# Binding the strands and loops of a DUF4174 domain

A tryptophan lies among the strands of this binding site, with aliphatic side chains nearby and charged residues on the surrounding strands and loops. The target is a DUF4174 domain-containing protein from Gammaproteobacteria, and the binder is a 64-residue minibinder. All structures and outcomes described here are computed predictions, not measurements.

Target sequence: MKSAFCLVGLSLLLAATTTTHAQTAPVCPPLPPASGLQWNELAGADYLVCKAVNAEGRQVVGVMLTTRDPAMVLARDRRAEKGQIQQEDFYWYKLDLGGREIPGMESRRVTVVELGKKRYAQLWIDGASSEELTSMQSLVQAMDLQPASLALQR

Starting binder sequence: RKVYLVIYGDDDDLKPALVVYEEDGEYSFEPAPVKKDEDGRYEVYSDNPLEDDDEVDVIDYSDR

The predicted pose of the binder on its target:
């Protein structure tokens, strides 16, 4: 009689301790619930890729966190809007596909931001319109990348 | 389909890239790490990997 209920009682205490399990692993930052976006995540030893997919199944935002400097060279003549994320000023850039002009490029953006020592973020927006671009820029710039970036650094 | 690999970094193992897909006049892109295998073929680390019949064009900015 004592074994079944004692194990259940102990299991409840262990369940409380299991809520402290590995929450230090890098995970993509929270998305606003009203955004309708979901993350597709891909993690490796020194990177985390987060792709936000909308209700239509289209990837609209990308975030890649790395511990190594991607050495990303963005051409000054492709420079577009100013932005700020976590108090770091940056510019958004238009995509550069070897000088090709591709339809819809005016609503697409890429950038790189150094968040701190050995903490880099590459940000992408694949907008379908100027309104979607502006909306996604605001969404990305409001993200808190620090928990995921610090977890990856370890 | 046609795939453009826009490579910015010069890493021994994985290179940061923007991967641009063109099919039937439509374009999409995603961030993904890429790796060049021993045969000189690229592997895209994403849920949309390269296919054998893809036409791949590499735009390498790593050595600007």
């Amino acid at each position: 009689m004592k074994s079944a209920f004692c194990l259940v009682g102990l299991s409840l205490l262990l369940a409380a301790t299991t809520t402290t399990h590995a929450q230090t692993a890098p995970v993509c930052p929270p998305l606003p619930p009203a955004s309708g976006l979901q993350w597709n995540e891909l993690a490796g030893a020194d990177y985390l890729v987060c792709k936000a997919v909308n209700a239509e199944g289209r990837q609209v935002v990308g975030v890649m966190l790395t511990t190594r400097d991607p050495a990303m060279v963005l051409a000054r003549d492709r420079r577009a809007e100013k932005g700020q994320i976590q108090q770091e000023d940056f510019y958004w850039y238009k995509l550069d596909l070897g000088g090709r002009e591709i339809p819809g490029m005016e609503s697409r953006r890429v950038t790189v931001v150094e968040l701190g020592k050995k903490r880099y973020a590459q940000l992408w927006i694949d907008g379908a319109s100027s309104e979607e671009l502006t909306s996604m820029q605001s969404l990305v710039q409001a993200m808190d990348l620090q928990p995921a970036s610090l977890a990856l650094q370890r | 389909r046609k795939v453009y690999l826009v490579i910015y970094g010069d890493d021994d193992d994985l290179k940061p890239a923007l991967v641009v897909y063109e099919e039937d006049g439509e374009y999409s892109f995603e961030p993904a790490p890429v790796k060049k295998d021993e045969d000189g073929r690229y592997e895209v680390y994403s849920d949309n990997p390269l296919e054998d019949d893809d036409e791949v064009d590499v735009i390498d900015y790593s050595d600007r």

In the starting model, the binder's third strand runs across the site, placing Phe29 and Pro31 against the target's Trp124. Each variant is made from the working design, the best sequence up to that point, and compared with it. Mutations always refer to the binder.

## The binder's loops and third strand

There is reason to expect that L14N with R64K leaves binding neither stronger nor weaker. In a binder loop, Leu14 rests against the target's Tyr47, whereas Asn14 only grazes the target's Arg68. At the binder's C-terminus, Arg64 touches the target's Val73, and lysine finds no lasting partner. Both original contacts appear dispensable, and the working design stays as it is.

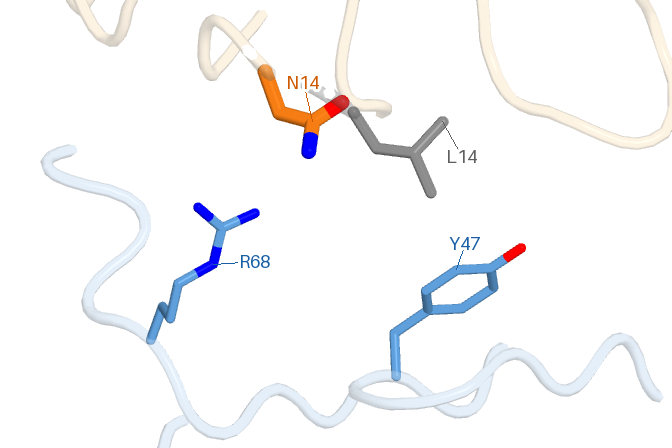
L14N beside the target's Tyr47 and Arg68, with the old side chain in gray, the new one in orange and target residues in blue. Only one of the repeated predictions is pictured each time, with dashes for its possible hydrogen bonds; the text goes by what most predictions agree on, which may be fewer bonds.

The sequence containing F29D and S46F is predicted to bind far more loosely, and it has no reliable bound structure. Binder Phe29 normally lies against the target's Leu95, Arg108, Trp124, Ile125 and Asp126, while loop residue Ser46 skims the target's Leu42 and Lys51. Putting a small carboxylate in place of the well-packed ring is a plausible cause, but this pair cannot separate the two mutations.

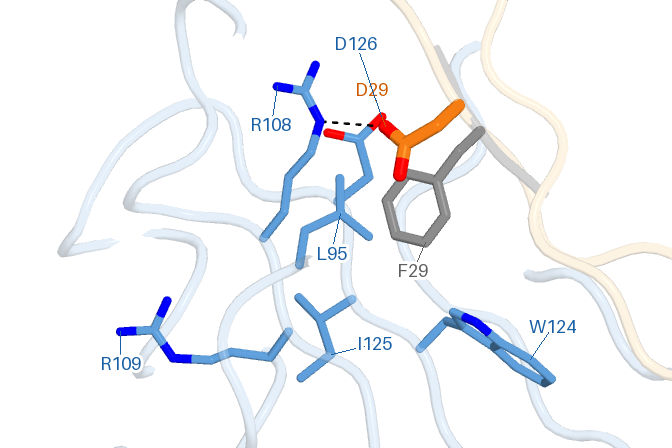
F29D with the target's Leu95, Arg108, Trp124 and Asp126.

Under the Y8T and E30H variant, the predicted interaction is essentially unaffected. Binder loop residue 8 trades contact with the target's Met72 for contact with Ala71, including a hydrogen bond to its backbone. On the third strand, His30 forms a hydrogen bond to the target's Lys51 where Glu30 forms a salt bridge. The new polar contacts may offset the losses, but neither mutation is kept.

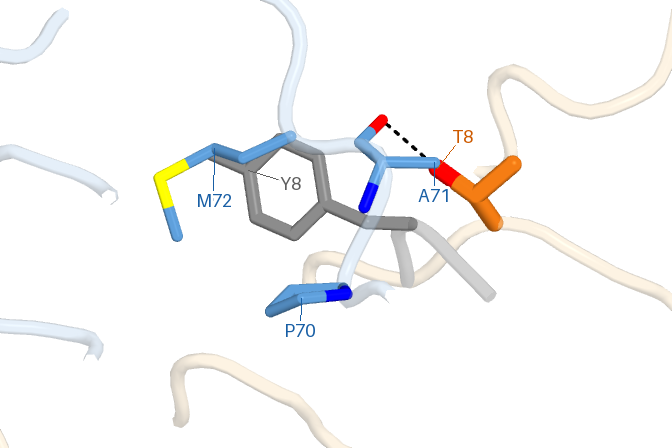
Y8T near the target's Pro70, Ala71 and Met72, with the old binder laid onto the new pose.

The modelled grip of the variant with Y27W and Y61W is no tighter or looser than before. On the binder's third strand, Trp27 retains the tyrosine's contacts with the target's Ile102 and Pro103 and its backbone hydrogen bond to Arg108, and also reaches Leu97. In a binder loop, Trp61 gives up hydrogen bonds to the target's Asp96 and the Gly98 backbone and lies against Val73. The larger rings bring no net benefit.

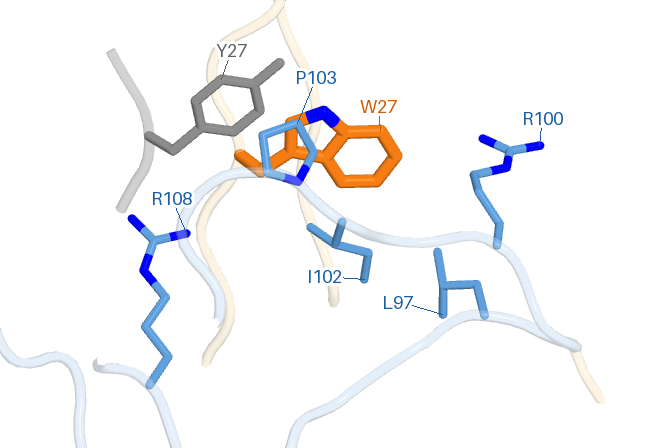
Y27W with the target's Leu97, Ile102, Pro103 and Arg108.

## Around the target's Lys51 and Arg100

There is reason to expect that E30D with P33S makes binding far weaker, and the complex cannot be modelled with confidence. Both positions lie on the binder's third strand, where Glu30 pairs with the target's Lys51 and Pro33 sits against its Tyr47 and Met64. Aspartate keeps the charge with less reach, while serine gives up both proline's nonpolar ring and its restraint on the backbone.

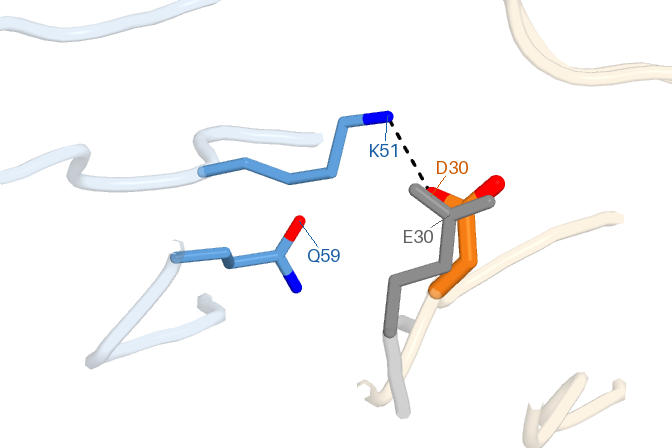
E30D near the target's Lys51 and Gln59.

The sequence containing V6G and E30D is predicted to bind with about the same tightness as the working design. Binder Asp30 still forms the salt bridge with the target's Lys51. Val6, on the binder's first strand, only brushes the target's Asp96 and Leu97, so glycine has little contact to lose. Because E30D is tolerated here, P33S is the likelier cause of the preceding loss.

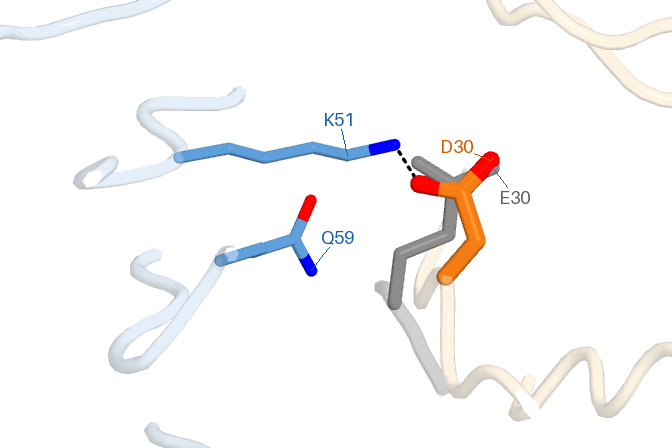
E30D, here accompanied by V6G, near the target's Lys51 and Gln59.

Under the S46K variant, the predicted interaction is disfavoured, and the binder's placement becomes uncertain. The original serine makes only slight contact with the target's Leu42 and Lys51. A long, positive side chain could crowd this spot or repel Lys51, although neither explanation can be checked without a dependable structure.

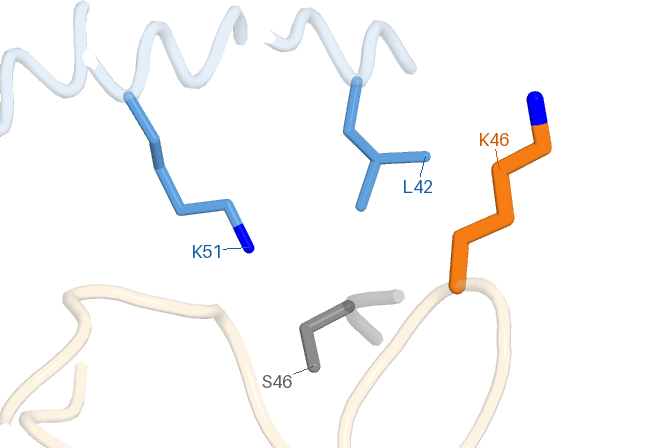
S46K near the target's Leu42 and Lys51, with the variant laid onto the earlier design's pose.

With Y4F and E30N, the modelled grip on the target is looser than before. On the binder's first strand, Phe4 still lies against the target's Arg100 but lacks the hydroxyl that hydrogen-bonds to it. Neutral Asn30 loses the salt bridge and merely skims the target's Lys51 and Gln59. Since histidine is tolerated at position 30, the lost charge alone is an unconvincing explanation, and the missing hydroxyl may contribute.

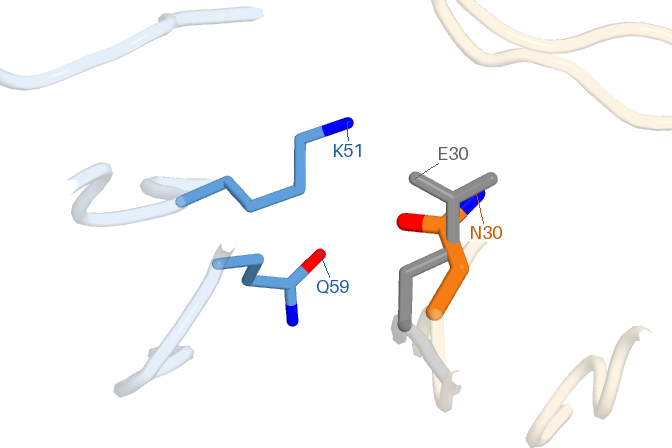
E30N near the target's Lys51 and Gln59.

## The Trp124 surface and its charged borders

There is reason to expect that F29R makes binding far weaker, and no trustworthy bound arrangement emerges. This single mutation isolates binder position 29. Arginine replaces the ring that covers the target's Leu95 and Trp124, and would bring a positive charge close to its Arg108. Together with the aspartate variant, this suggests that charge of either sign suits the site poorly.

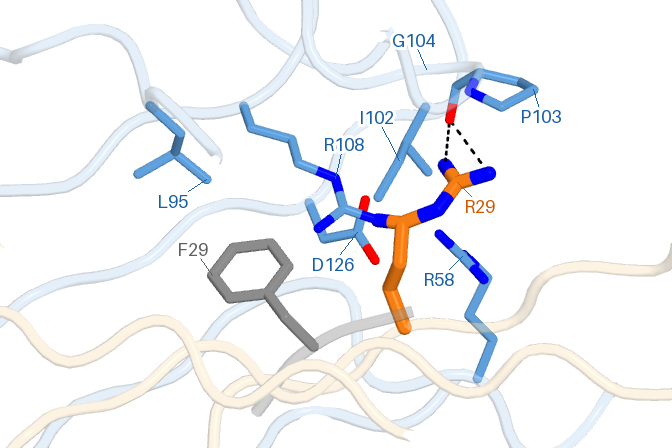
F29R with the target's Leu95, Arg108 and Asp126.

The sequence containing S46L and D57Y is predicted to bind more loosely. Binder Leu46 makes only glancing contact with the target's Lys51, so its bulk gains little. On the binder's fifth strand, Tyr57 loses the aspartate's salt bridge to the target's Arg100 and forms no stable replacement. Either mutation could account for the decline.

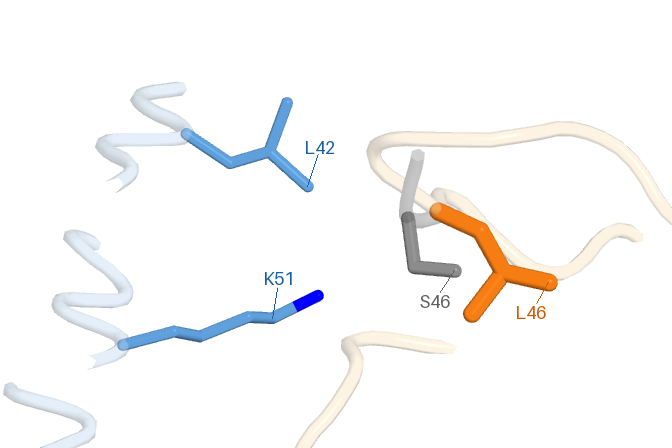
S46L near the target's Leu42 and Lys51.

Under the D57E variant, the predicted interaction is favoured. Binder Glu57 forms the same salt bridge with the target's Arg100 as aspartate does, so the contacts alone do not explain the gain. The extra methylene may let the carboxylate meet the arginine with better geometry. D57E enters the working design.

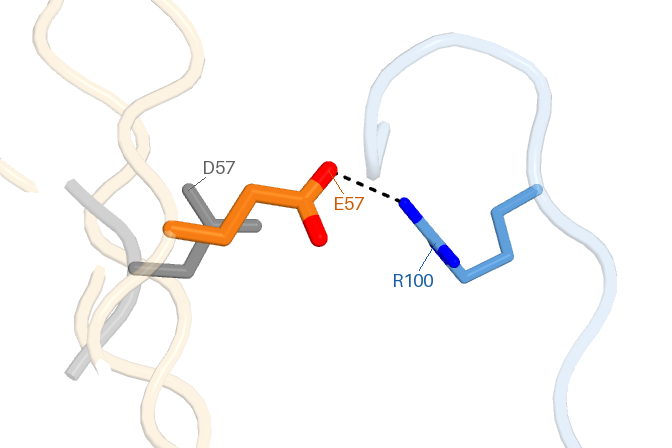
D57E with the target's Arg100.

With Y8H and E30G, the modelled grip is about as tight as before. Binder His8 leaves the target's Met72, touches Ala71 and makes a backbone hydrogen bond with Arg68. Gly30 loses the Lys51 salt bridge and most of the glutamate's contact with Trp124, while binder Pro31 and Pro33 gain contacts with the target's Met64 and Val49, respectively. The salt bridge therefore seems replaceable, but neither mutation is carried forward.

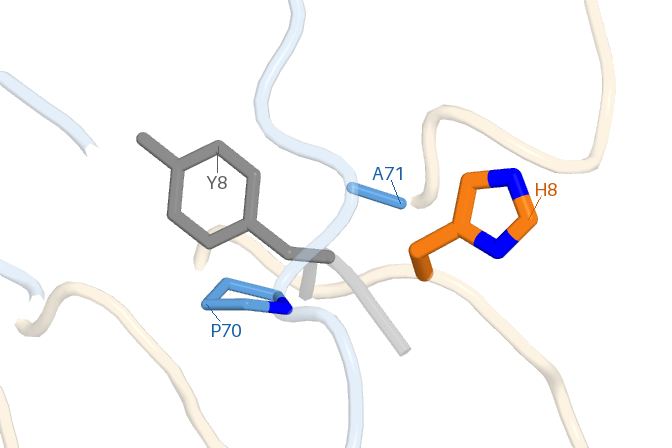
Y8H near the target's Pro70 and Ala71, with the old binder laid onto the new pose.

There is reason to expect that F29I makes binding weaker. Binder Ile29 keeps contact with the target's Leu95, Arg108 and Trp124 and adds a backbone hydrogen bond to Trp124, but it no longer reaches Ile125 or Asp126. The loss is milder than with arginine. Nonpolar character probably preserves the binding mode, while the broad phenyl ring covers the surface more fully.

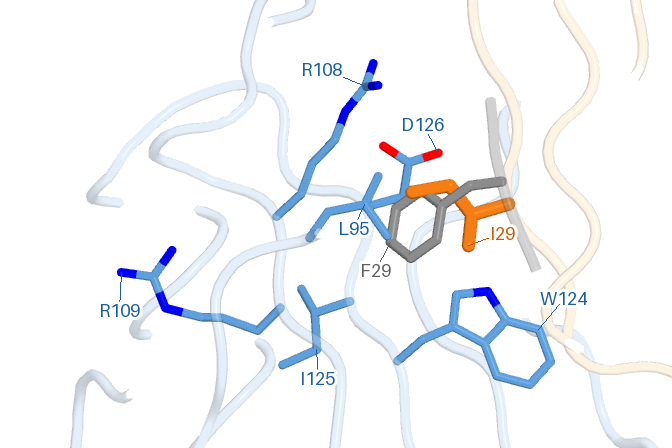
F29I with the target's Leu95, Arg108, Trp124, Ile125 and Asp126.

## The target's Asp96 loop and strand face

The sequence containing D24N and Y61L is predicted to bind far more tightly. Binder loop residue 24 has no persistent target contact as either aspartate or asparagine. Leu61 gives up the tyrosine's hydrogen bonds to the target's Asp96 and Gly98 and simply rests against Gly98. Elsewhere, binder Val6 meets the target's Leu97 and binder Tyr8 hydrogen-bonds to the Asp96 backbone, while binder Tyr4 and Val20 leave Leu97.

The smaller side chain may let the binder settle differently against this loop, but the contacts do not clearly explain so large a gain, and removing the charge at position 24 could also matter. Both mutations join the working design.

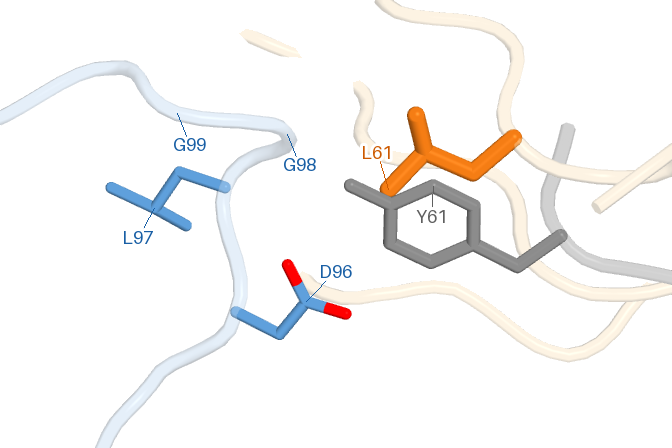
Y61L with the target's Asp96, Leu97 and Gly98.

Under the D47L variant, the predicted interaction is disfavoured. Asp47, in a binder loop, forms a salt bridge with the target's Lys51. Leucine lies against Leu42 and Lys51 but cannot balance the lysine's charge. The added nonpolar contact apparently does not repay the lost ion pair, so the aspartate stays.

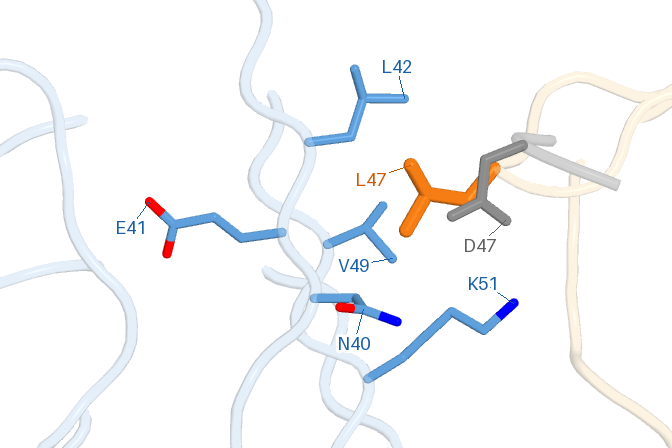
D47L near the target's Leu42, Val49 and Lys51.

With L18V and P31I, the modelled grip is tighter than before. On the binder's third strand, Ile31 keeps the proline's contacts with the target's Gln122 and Trp124 and extends to Met64 and Val110. On the second strand, the shorter Val18 largely withdraws from the target's Met72 and Leu95, and nearby binder Pro16 gains contact with Met64 and Pro70. Fuller coverage by isoleucine, a residue well suited to strands, is a plausible explanation, although neither mutation is tested alone. Both are carried forward.

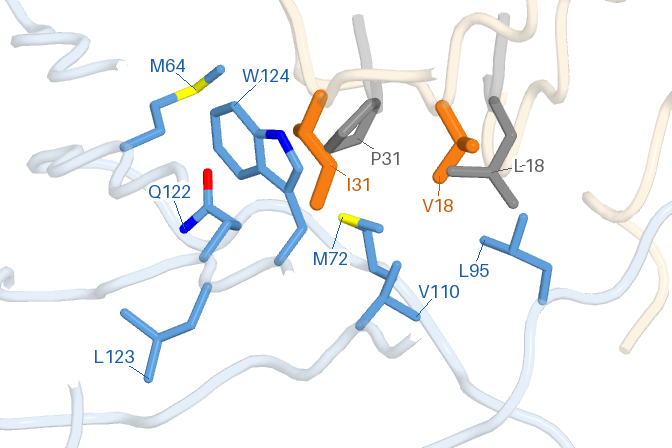
P31I and L18V with the target's Met64, Met72, Leu95, Val110, Gln122 and Trp124.

There is reason to expect that V6A with Y27F leaves binding neither stronger nor weaker. Binder Ala6, like valine, only grazes the target's Asp96 and Leu97. Phe27 preserves the contacts with the target's Ile102 and Pro103 and the backbone hydrogen bond to Arg108, so the tyrosine hydroxyl appears unnecessary. The working design is unchanged.

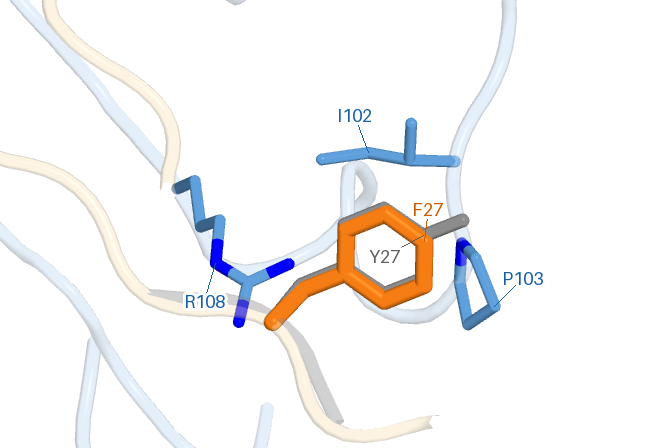
Y27F with the target's Ile102, Pro103 and Arg108.

The sequence containing A32Y and Y45Q is predicted to bind far more loosely. Binder Ala32 lightly touches the target's Met64, whereas Tyr32 lies against Lys51 and hydrogen-bonds to it. On the binder's fourth strand, Gln45 is as marginal to the target's Leu42 and Tyr47 as the tyrosine it replaces. Meanwhile, binder Phe29 loses contact with the target's Val110 and its backbone hydrogen bond to Asp126. The new bulk may displace the third strand, or losing Tyr45 may unsettle the binder's fold.

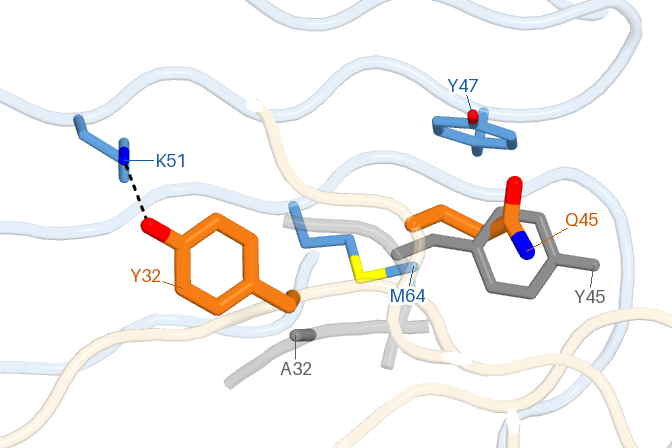
A32Y and Y45Q near the target's Tyr47, Lys51 and Met64.

## The whole interface

The best design carries L18V, D24N, P31I, D57E and Y61L. It is predicted to bind far more strongly than the starting sequence, and its interface is modelled with confidence.

Final binder sequence: RKVYLVIYGDDDDLKPAVVVYEENGEYSFEIAPVKKDEDGRYEVYSDNPLEDDDEVEVIDLSDR

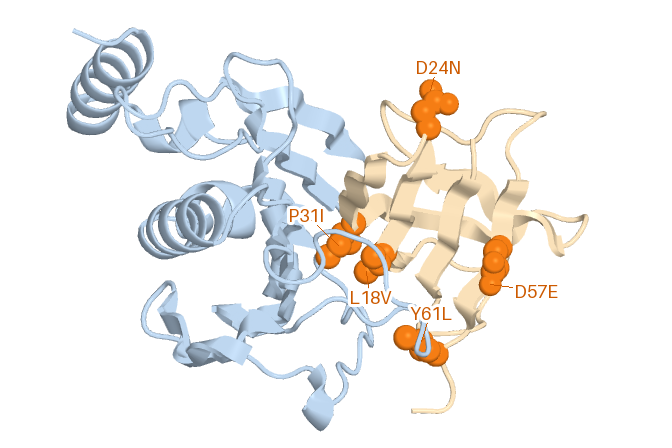
The final complex, with the target in pale blue, the binder in pale orange and side chains that differ from the start as orange spheres.

The predictions favor a binder strand that lays nonpolar side chains across the target's Trp124 and its neighbours. Phenylalanine at binder position 29 has the clearest support. Isoleucine at 31 covers the target's Met64 and Val110, and proline at 33 meets Tyr47, Val49 and Met64, though the evidence for both comes from paired mutations. At position 27, each aromatic side chain tested suits the target's Ile102 and Pro103.

Around this strand, the predictions favor aspartate at binder position 47 opposite the target's Lys51, glutamate at 57 opposite Arg100, and leucine at 61 beside the Asp96 loop, the last supported only together with Asn24. Binder positions 6, 8, 14, 30 and 64 appear more permissive. The changes to avoid are charge or a smaller side chain at 29, loss of the acid at 47 and lysine at 46. Less certainly, the models also disfavor other bulky residues at 46, removal of the acid at 57 or the hydroxyl at 4, and the combination of A32Y and Y45Q.